Fitting an antibody to a charged helical surface

How does an antibody grip a surface crowded with arginine and lysine? These side chains have charged tips that pair with acids or water, and long hydrocarbon stems that can lie against nonpolar groups. On the helices of our target, a DUF2624 domain-containing protein from Bacillaceae, they mingle with glutamates and a few hydrophobic residues. All structures and outcomes here are computed: a model's assessment of the interface settles each comparison, and nothing is measured at the bench.

Target sequence: MKIVQQIVNKKVNNITPKELLKYSKQYNIPITDQQAHTLVSVIRQQPVNIYNLEERRNLIKQIAQVTDRETARRVNELFQQLM

Starting antibody variable domains: VH: QVQLVQSGAEVKKPGSSVKVSCKASGGTYNNYYIGWVRQAPGQGLEWVGSVDRSKGTANYARKFQGRVTITADKSSNIAYMELTSLRFEDTAVYYCARQFPDYVLPPGEVYLEDMDVWGQGTTVTVSS VL: QSALTQPPSASGSPGQSVTISCTGTYNDIGKHDYVSWYQQHAGKVPKLMIFEVSLRQSGVPDRFSGSKSGNTASLTVSGLQAEDEADYYCSSWDVSLGESVFGGGTKLTVL

Predicted starting complex, target first:
Amino acid sequence: MKIVQQIVNKKVNNITPKELLKYSKQYNIPITDQQAHTLVSVIRQQPVNIYNLEERRNLIKQIAQVTDRETARRVNELFQQLM
Amino acid sequence: QVQLVQSGAEVKKPGSSVKVSCKASGGTYNNYYIGWVRQAPGQGLEWVGSVDRSKGTANYARKFQGRVTITADKSSNIAYMELTSLRFEDTAVYYCARQFPDYVLPPGEVYLEDMDVWGQGTTVTVSS
Amino acid sequence: QSALTQPPSASGSPGQSVTISCTGTYNDIGKHDYVSWYQQHAGKVPKLMIFEVSLRQSGVPDRFSGSKSGNTASLTVSGLQAEDEADYYCSSWDVSLGESVFGGGTKLTVL
């Protein structure tokens, strides 16, 4: 695993609700405060390697369930830009 | 939110062609396909084909291959489905729908998934 | 005819549970998780209820649930209500044909 990938995964897996809300505003992907807390809880239970297709697919499905399909797809598009 | 508005009903003769339009409006997320599904009277849903709104590439059900052309005009946000050599059994309601591709596939592969927003339908009647 | 096989009808009394099956092949339901369910009331457009086997579309009550095992997907409607009376269609992607495919539909009657 490349060192850049380890850094990105570490940031994703340690994200706080406050940071998640900050990125949602920065990228214009609106989520609620409650959704941010729920998503962080999901990540804490099952840390992800976003460079692994199956792990990223599972995370994106969970994002869709907590929010909606458009939000989940926008998040995946951001992940793809990091790849 | 995304809304899909289709052109009006058509009455056609056998052997002619029909071209149905589907205009997408609203929403801010644009990376999806427009799928076309038909439903003959008293029958179930049948996929006709889909078009990538940005690339213009289309996928067709083999049943319609050679008779259907599905296109998208990026500038107007209108997709079209044209069906030629019409037969009586082509009488149906033709729906357009927003259809998402899978997002976790290797490059060059396209799997199309669910359809979450539907147009109102366009009735096409083929009669002599 | 239909690429996916559904029973043509199903029924239940209010408050009961009904399960509608959808059987495909190793090229569609057995290959991946691109399984969706649509509800269609008479004279209305189809409405997406379930996508990716088991995920509920926004606004769909939690008494609608989906699952799959092997080549068979299932839609379960619990706490059956009169407004659940409709036609239900499953859908998937056939990787061999490169086509979106639908089941033949199931007419659900609330007794």
């Amino acid at each position: 695993m490349k060192i850049v990938q380890q850094i990105v995964n570490k940031k994703v897996n340690n994200i706080t609700p406050k940071e998640l809300l900050k990125y949602s505003k920065q990228y214009n992907i609106p989520i609620t405060d409650q959704q941010a807390h729920t998503l962080v809880s999901v990540i804490r239970q099952q840390p992800v390697n976003i460079y692994n297709l199956e792990e990223r697919r599972n995370l994106i499905k969970q994002i869709a369930q907590v929010t909606d399909r458009e939000t989940a797809r926008r998040v995946n598009e951001l992940f793809q830009q990091l790849m | 939110q995304v809304q899909l508005v289709q052109s009006g009903a058509e009455v056609k003769k056998p052997g002619s062609s029909v071209k149905v339009s589907c205009k997408a409006s609203g929403g801010t997320y644009n990376n999806y396909y427009i799928g076309w599904v038909r439903q003959a009277p008293g029958q179930g849903l049948e996929w006709v084909g889909s078009v990538d709104r940005s690339k213009g590439t289309a996928n067709y059900a083999r049943k319609f291959q050679g008779r259907v052309t599905i296109t998208a005009d990026k500038s107007s946000n209108i997709a079209y489905m044209e069906l030629t050599s019409l037969r009586f059994e082509d009488t149906a309601v033709y729906y357009c729908a927003r259809q998402f591709p899978d997002y976790v596939l290797p490059p060059g592969e396209v799997y199309l998934e669910d359809m979450d927003v539907w147009g109102q339908g366009t009735t096409v009647t083929v009669s002599s | 005819q239909s690429a996916l096989t559904q029973p043509p009808s199903a029924s239940g009394s209010p408050g009961q549970s009904v399960t509608i099956s959808c059987t495909g092949t190793y090229n569609d339901i057995g290959k991946h998780d691109y399984v969706s369910w649509y509800q269609q009331h008479a004279g209305k457009v189809p409405k997406l209820m379930i996508f990716e086997v088991s995920l509920r579309q926004s606004g769909v009550p939690d008494r609608f649930s989906g699952s799959k095992s092997g080549n068979t997907a299932s839609l379960t409607v619990s706490g059956l209500q009169a407004e659940d009376e409709a036609d239900y269609y499953c859908s998937s992607w056939d990787v061999s044909l490169g086509e979106s495919v639908f089941g033949g539909g199931t007419k659900l009657t609330v007794l």

Residues are numbered sequentially along each chain. Antibody residues are marked heavy or light, and each candidate is compared with the parent sequence, the best design up to that point.

What happens with light L55S, in CDR-L2? Result: computed binding goes up, and this candidate becomes the parent sequence. Light Leu55 rests against target Lys61, whereas the small, polar serine makes no lasting contact. Heavy Tyr103 gains target Ala64, while some packing against target Lys61, Arg69 and Glu70 disappears elsewhere. The contacts alone do not explain the gain.

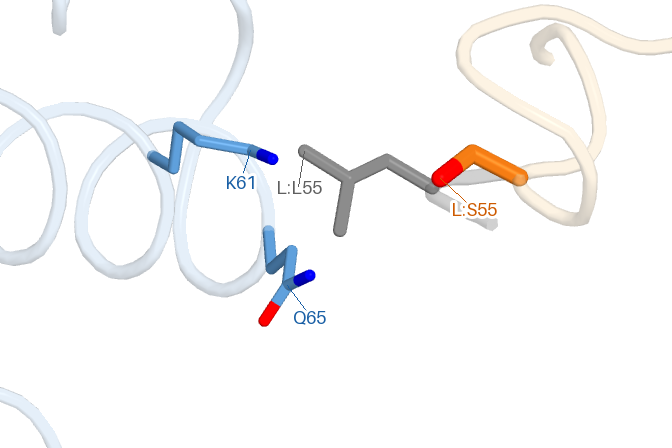
Light L55S near target Lys61 and Gln65, with the old side chain gray, the new one orange and target residues blue. The close-ups each come from a single predicted structure, whose polar contacts are dashed; the text goes by what most predictions agree on, which may be fewer bonds.

How does the framework substitution light F51Y fare? Result: the modelled interface holds about level, and the parent sequence stays. Either ring lies against target Arg69, and light Glu52 gains a salt bridge to that arginine. The added hydroxyl seems tolerated without offering an advantage.

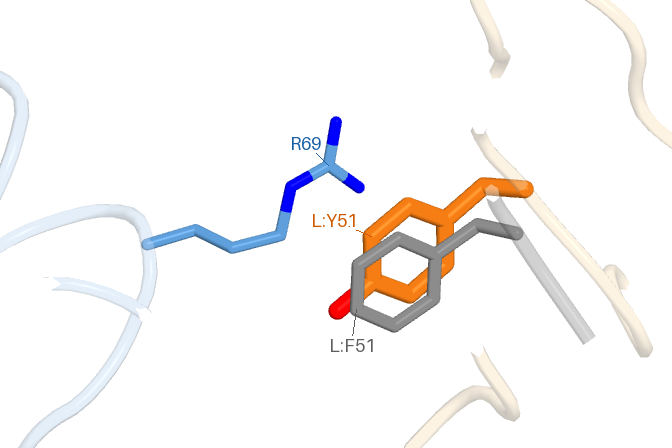
Light F51Y beside target Arg69.

What about heavy T28S, in CDR-H1? Result: computed binding is essentially unchanged, so threonine stays. Serine keeps a hydrogen bond to target Arg74, although the backbone hydrogen bond is lost. Both residues carry a hydroxyl, which may matter more here than threonine's methyl group.

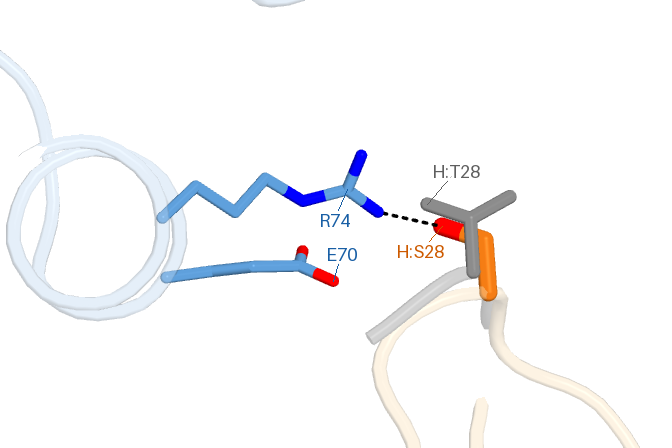
Heavy T28S with target Glu70 and Arg74.

What comes of combining heavy F100L and E113D, in CDR-H3, with light Y34L, in CDR-L1? Result: the modelled interface improves, and all three enter the parent sequence. Heavy Leu100 lies against target Arg73 as phenylalanine did. Heavy residue 113 only grazes target Arg69 before and after, as light residue 34 does target Arg57, and heavy Tyr29 loses its packing on target Glu77. Each new side chain is smaller, which might ease the fit, but none can be credited alone.

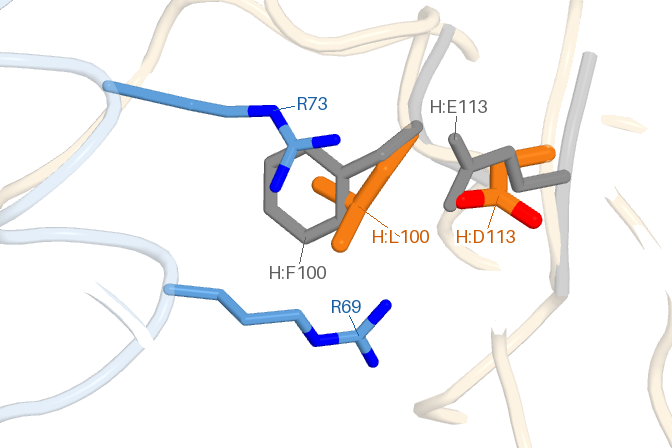
Heavy F100L and E113D with target Arg69 and Arg73.

What if that light leucine is replaced, through L34Q? Result: computed binding goes down, and leucine is retained. Both residues merely brush target Arg57, but target Arg69 loses packing from heavy Tyr103 and a salt bridge from heavy Asp116. The effect is probably indirect, with leucine perhaps supporting the neighbouring loops better than a polar amide does.

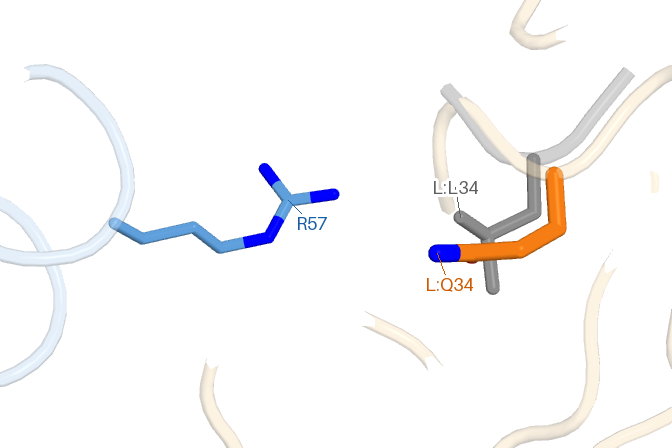
Light L34Q near target Arg57.

How do heavy Y103W and P106M, both in CDR-H3, behave alongside light D33E, in CDR-L1? Result: the modelled interface deteriorates, and the candidate is dropped. Heavy Tyr103 nestles among target Ile60, Lys61, Ala64, Arg69 and Arg73, with a backbone hydrogen bond to target Asn76. Tryptophan keeps much of this and reaches target Arg57, but gives up Ala64 and Arg69. Methionine weakens proline's contact with target Leu53. Light Glu33 loses the aspartate's salt bridges to target Arg57 and Lys61, suggesting that the right charge also needs the right placement.

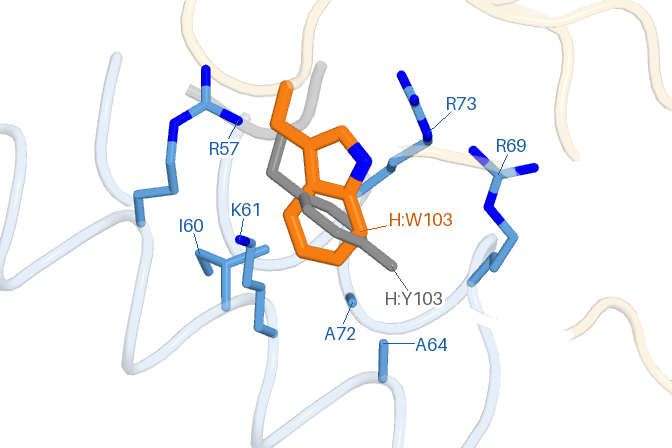
Heavy Y103W amid target Arg57, Ile60, Lys61, Ala64, Arg69 and Arg73.

What follows from heavy Y103D with P106Y? Result: computed binding goes down sharply, and neither is kept. Aspartate loses all of the tyrosine's packing, making only a backbone hydrogen bond to target Gln80. Heavy Tyr106 and Val104 both lose touch with target Leu53. An acid might seem suited to such basic surroundings, but it is probably a poor replacement for a ring lying among hydrocarbon groups.

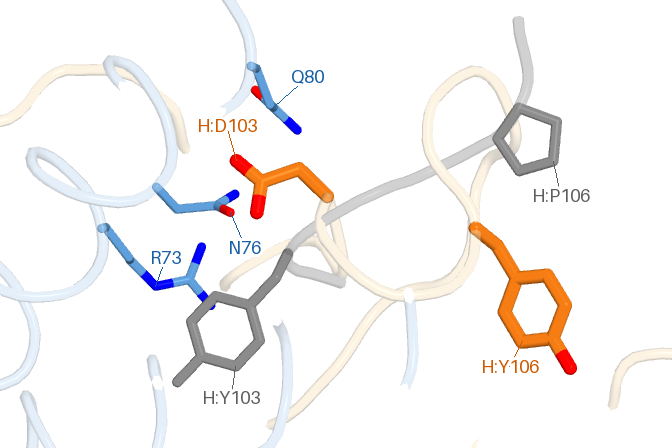
Heavy Y103D and P106Y near target Arg73, Asn76 and Gln80, with the old binder laid onto the new pose.

And heavy Y103L together with light D33Y? Result: the modelled interface deteriorates, leaving the parent sequence in place. Leucine sits against target Arg73 and Asn76, without reaching Ile60, Lys61 or Ala64. Light Tyr33 has no charge and loses the aspartate's salt bridges. Either loss could be responsible, and new contacts from heavy Leu100 and Asp113 to target Arg69 apparently do not compensate.

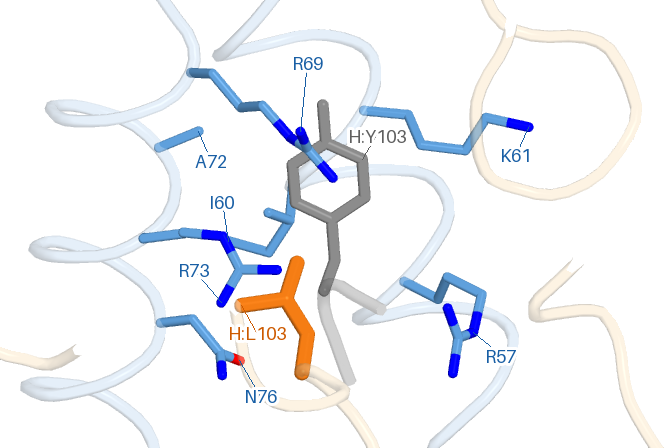
Heavy Y103L among target Ile60, Lys61, Arg69, Arg73 and Asn76.

What do heavy P101K and L105E do within CDR-H3? Result: computed binding goes up, and both join the parent sequence. Lysine preserves proline's backbone hydrogen bond to target Arg73, and glutamate, like leucine, scarcely meets target Leu53. The changes lie elsewhere. Heavy Tyr29 regains its packing on target Glu77, heavy Tyr103 exchanges target Arg69 for Ala72, and heavy Asp113 replaces heavy Asp116 in a salt bridge to Arg69. Heavy Pro106 leaves Leu53. The loop may settle more favorably, though the two substitutions cannot be separated.

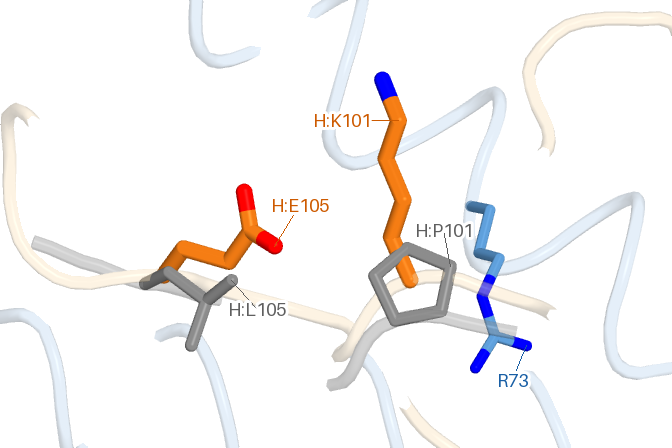
Heavy P101K and L105E with target Arg73.

How does the pair heavy L100F and K101Y compare? Result: the modelled interface deteriorates greatly, and the pair is discarded. Phenylalanine adds target Arg69 to its contact with Arg73, and tyrosine keeps the backbone hydrogen bond. However, the antibody shifts, and heavy Tyr103 comes away from target Ile60, Lys61 and Ala64. Adjacent rings may crowd the loop, gaining a local contact at the cost of a broader one.

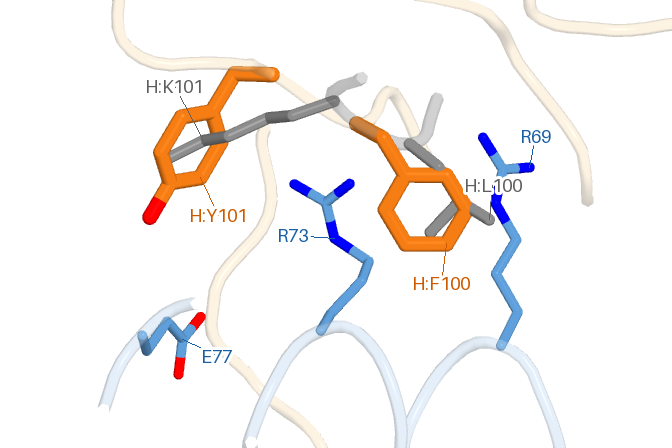
Heavy L100F and K101Y with target Arg69, Arg73 and Glu77.

What does heavy D102T do by itself? Result: computed binding goes down steeply, so aspartate remains. Its salt bridge to target Arg57 gives way to glancing contacts between neutral threonine and target Arg57 and Arg73. Heavy Tyr103 also moves from target Ile60, Lys61 and Ala64 toward Glu77 and Gln80. The charge pair therefore appears to help hold the neighbouring ring in position.

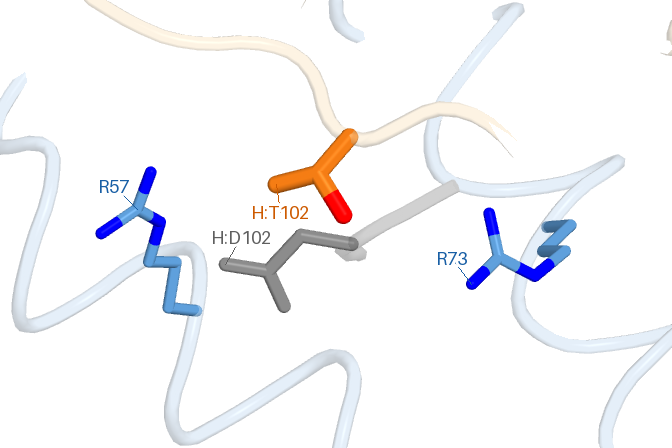
Heavy D102T with target Arg57 and Arg73.

Where does heavy K101I lead? Result: the modelled interface deteriorates, and lysine stays. The backbone hydrogen bond to target Arg73 survives, and heavy Val104 gains one to target Arg57. Yet heavy Tyr103 loses target Ala72, and light Asp33 loses its salt bridge to Arg57. Isoleucine, branched close to the backbone, may alter the loop's shape.

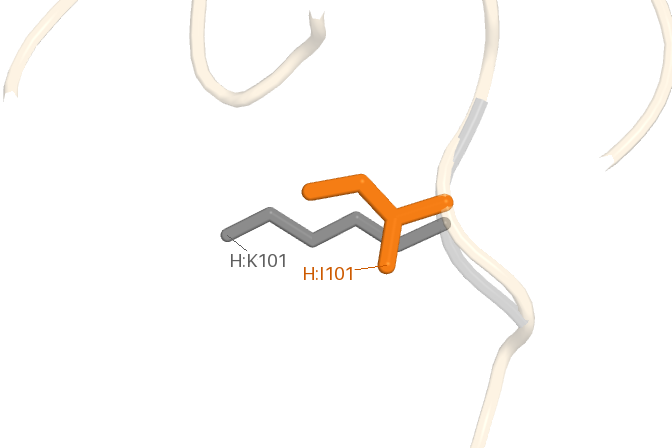
Heavy K101I, with no target residue close enough to be drawn.

What is the effect of heavy T28I, Y29T and L100Y together? Result: computed binding goes down by a wide margin, and the parent sequence stands. Isoleucine drops threonine's hydrogen bonds to target Arg74. Heavy Thr29 replaces none of tyrosine's packing across target Glu70, Arg73, Arg74 and Glu77, nor its hydrogen bond to Glu77, and heavy Asn31 lets go of that glutamate too. Heavy Tyr100 only skims Arg73. The detachment of CDR-H1 is a likely cause.

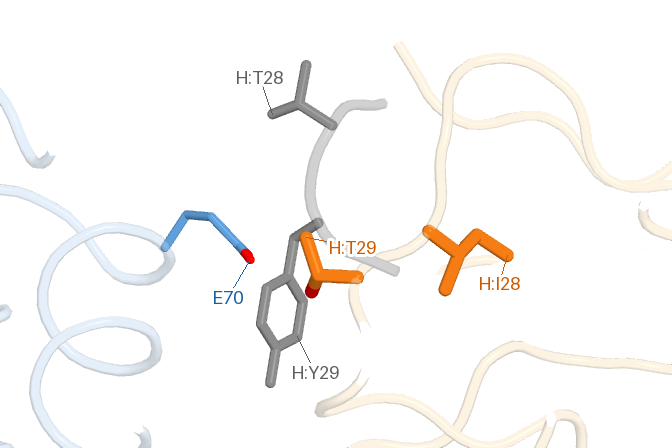
Heavy Y29T and T28I near target Glu70, with the old binder laid onto the new pose.

What about heavy T28Y with R98N, in CDR-H3? Result: the modelled interface deteriorates severely, and neither is adopted. The model finds no reliable placement for the antibody, so new contacts cannot be read. The substitutions remove the threonine that hydrogen bonds to target Arg74 and the arginine that pairs with target Glu70, and either could matter.

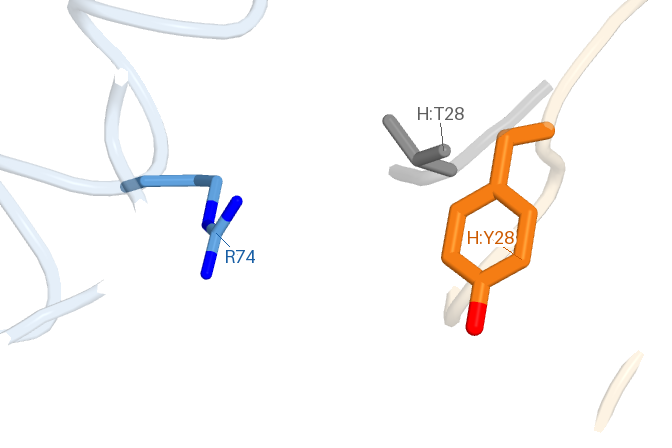
Heavy T28Y beside target Arg74.

How do heavy L100A and V104I fare with light D33N? Result: computed binding goes down heavily, and the candidate is set aside. Again the binding pose is too uncertain to interpret. Alanine shortens the side chain that meets target Arg73, isoleucine enlarges the valine lying against target Leu53, Arg56 and Arg57, and asparagine removes the charge that pairs with target Arg57 and Lys61. Their separate effects are unknown.

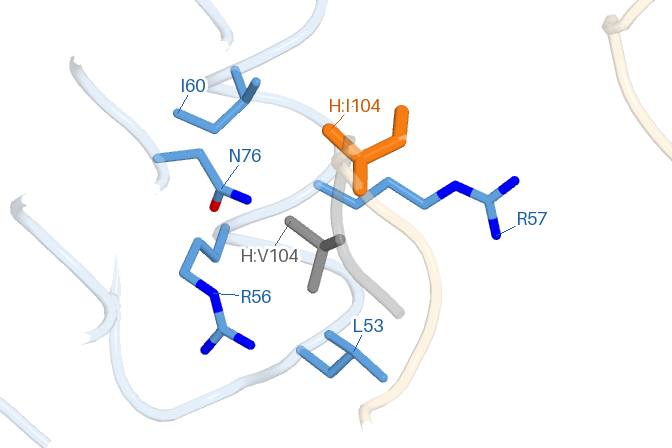
Heavy V104I among target Leu53, Arg56, Arg57, Ile60 and Asn76.

The best design overall carries heavy F100L, P101K, L105E and E113D with light Y34L and L55S. Its computed binding is far better than at the start, and its interface is predicted with confidence.

Final sequence: VH: QVQLVQSGAEVKKPGSSVKVSCKASGGTYNNYYIGWVRQAPGQGLEWVGSVDRSKGTANYARKFQGRVTITADKSSNIAYMELTSLRFEDTAVYYCARQLKDYVEPPGEVYLDDMDVWGQGTTVTVSS VL: QSALTQPPSASGSPGQSVTISCTGTYNDIGKHDLVSWYQQHAGKVPKLMIFEVSSRQSGVPDRFSGSKSGNTASLTVSGLQAEDEADYYCSSWDVSLGESVFGGGTKLTVL

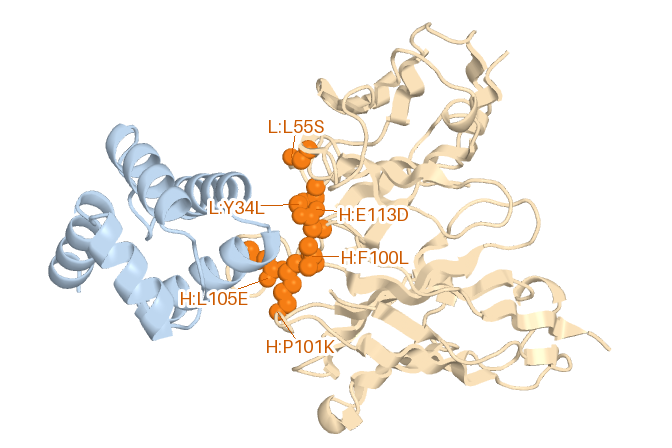
The whole final complex, with the target pale blue, the binder pale orange and side chains that differ from the start as orange spheres.

So what does this target want? The predictions favor well-placed acids facing its basic residues: heavy Asp102 for target Arg57, light Asp33 for Arg57 and Lys61, and heavy Asp113, heavy Asp114 and light Glu52 around Arg69 and Arg73. Heavy Arg98 supplies the opposite charge for target Glu70. Between the charges, they favor tyrosine at heavy 103 over target Ile60, Lys61 and Ala64, with compact nonpolar residues at heavy 100 and 104. In CDR-H1, they favor a small hydroxyl-bearing residue at heavy 28 for target Arg74, with heavy Tyr29 and Asn31 meeting target Glu77.

Positions with little side-chain contact count too: the model prefers serine to leucine at light 55, leucine to glutamine at light 34, and lysine to isoleucine at heavy 101. The predictions argue against neutralizing heavy Asp102 and, less directly because those substitutions come in groups, against replacing heavy Tyr29, heavy Tyr103 or light Asp33, or placing rings at both heavy 100 and 101.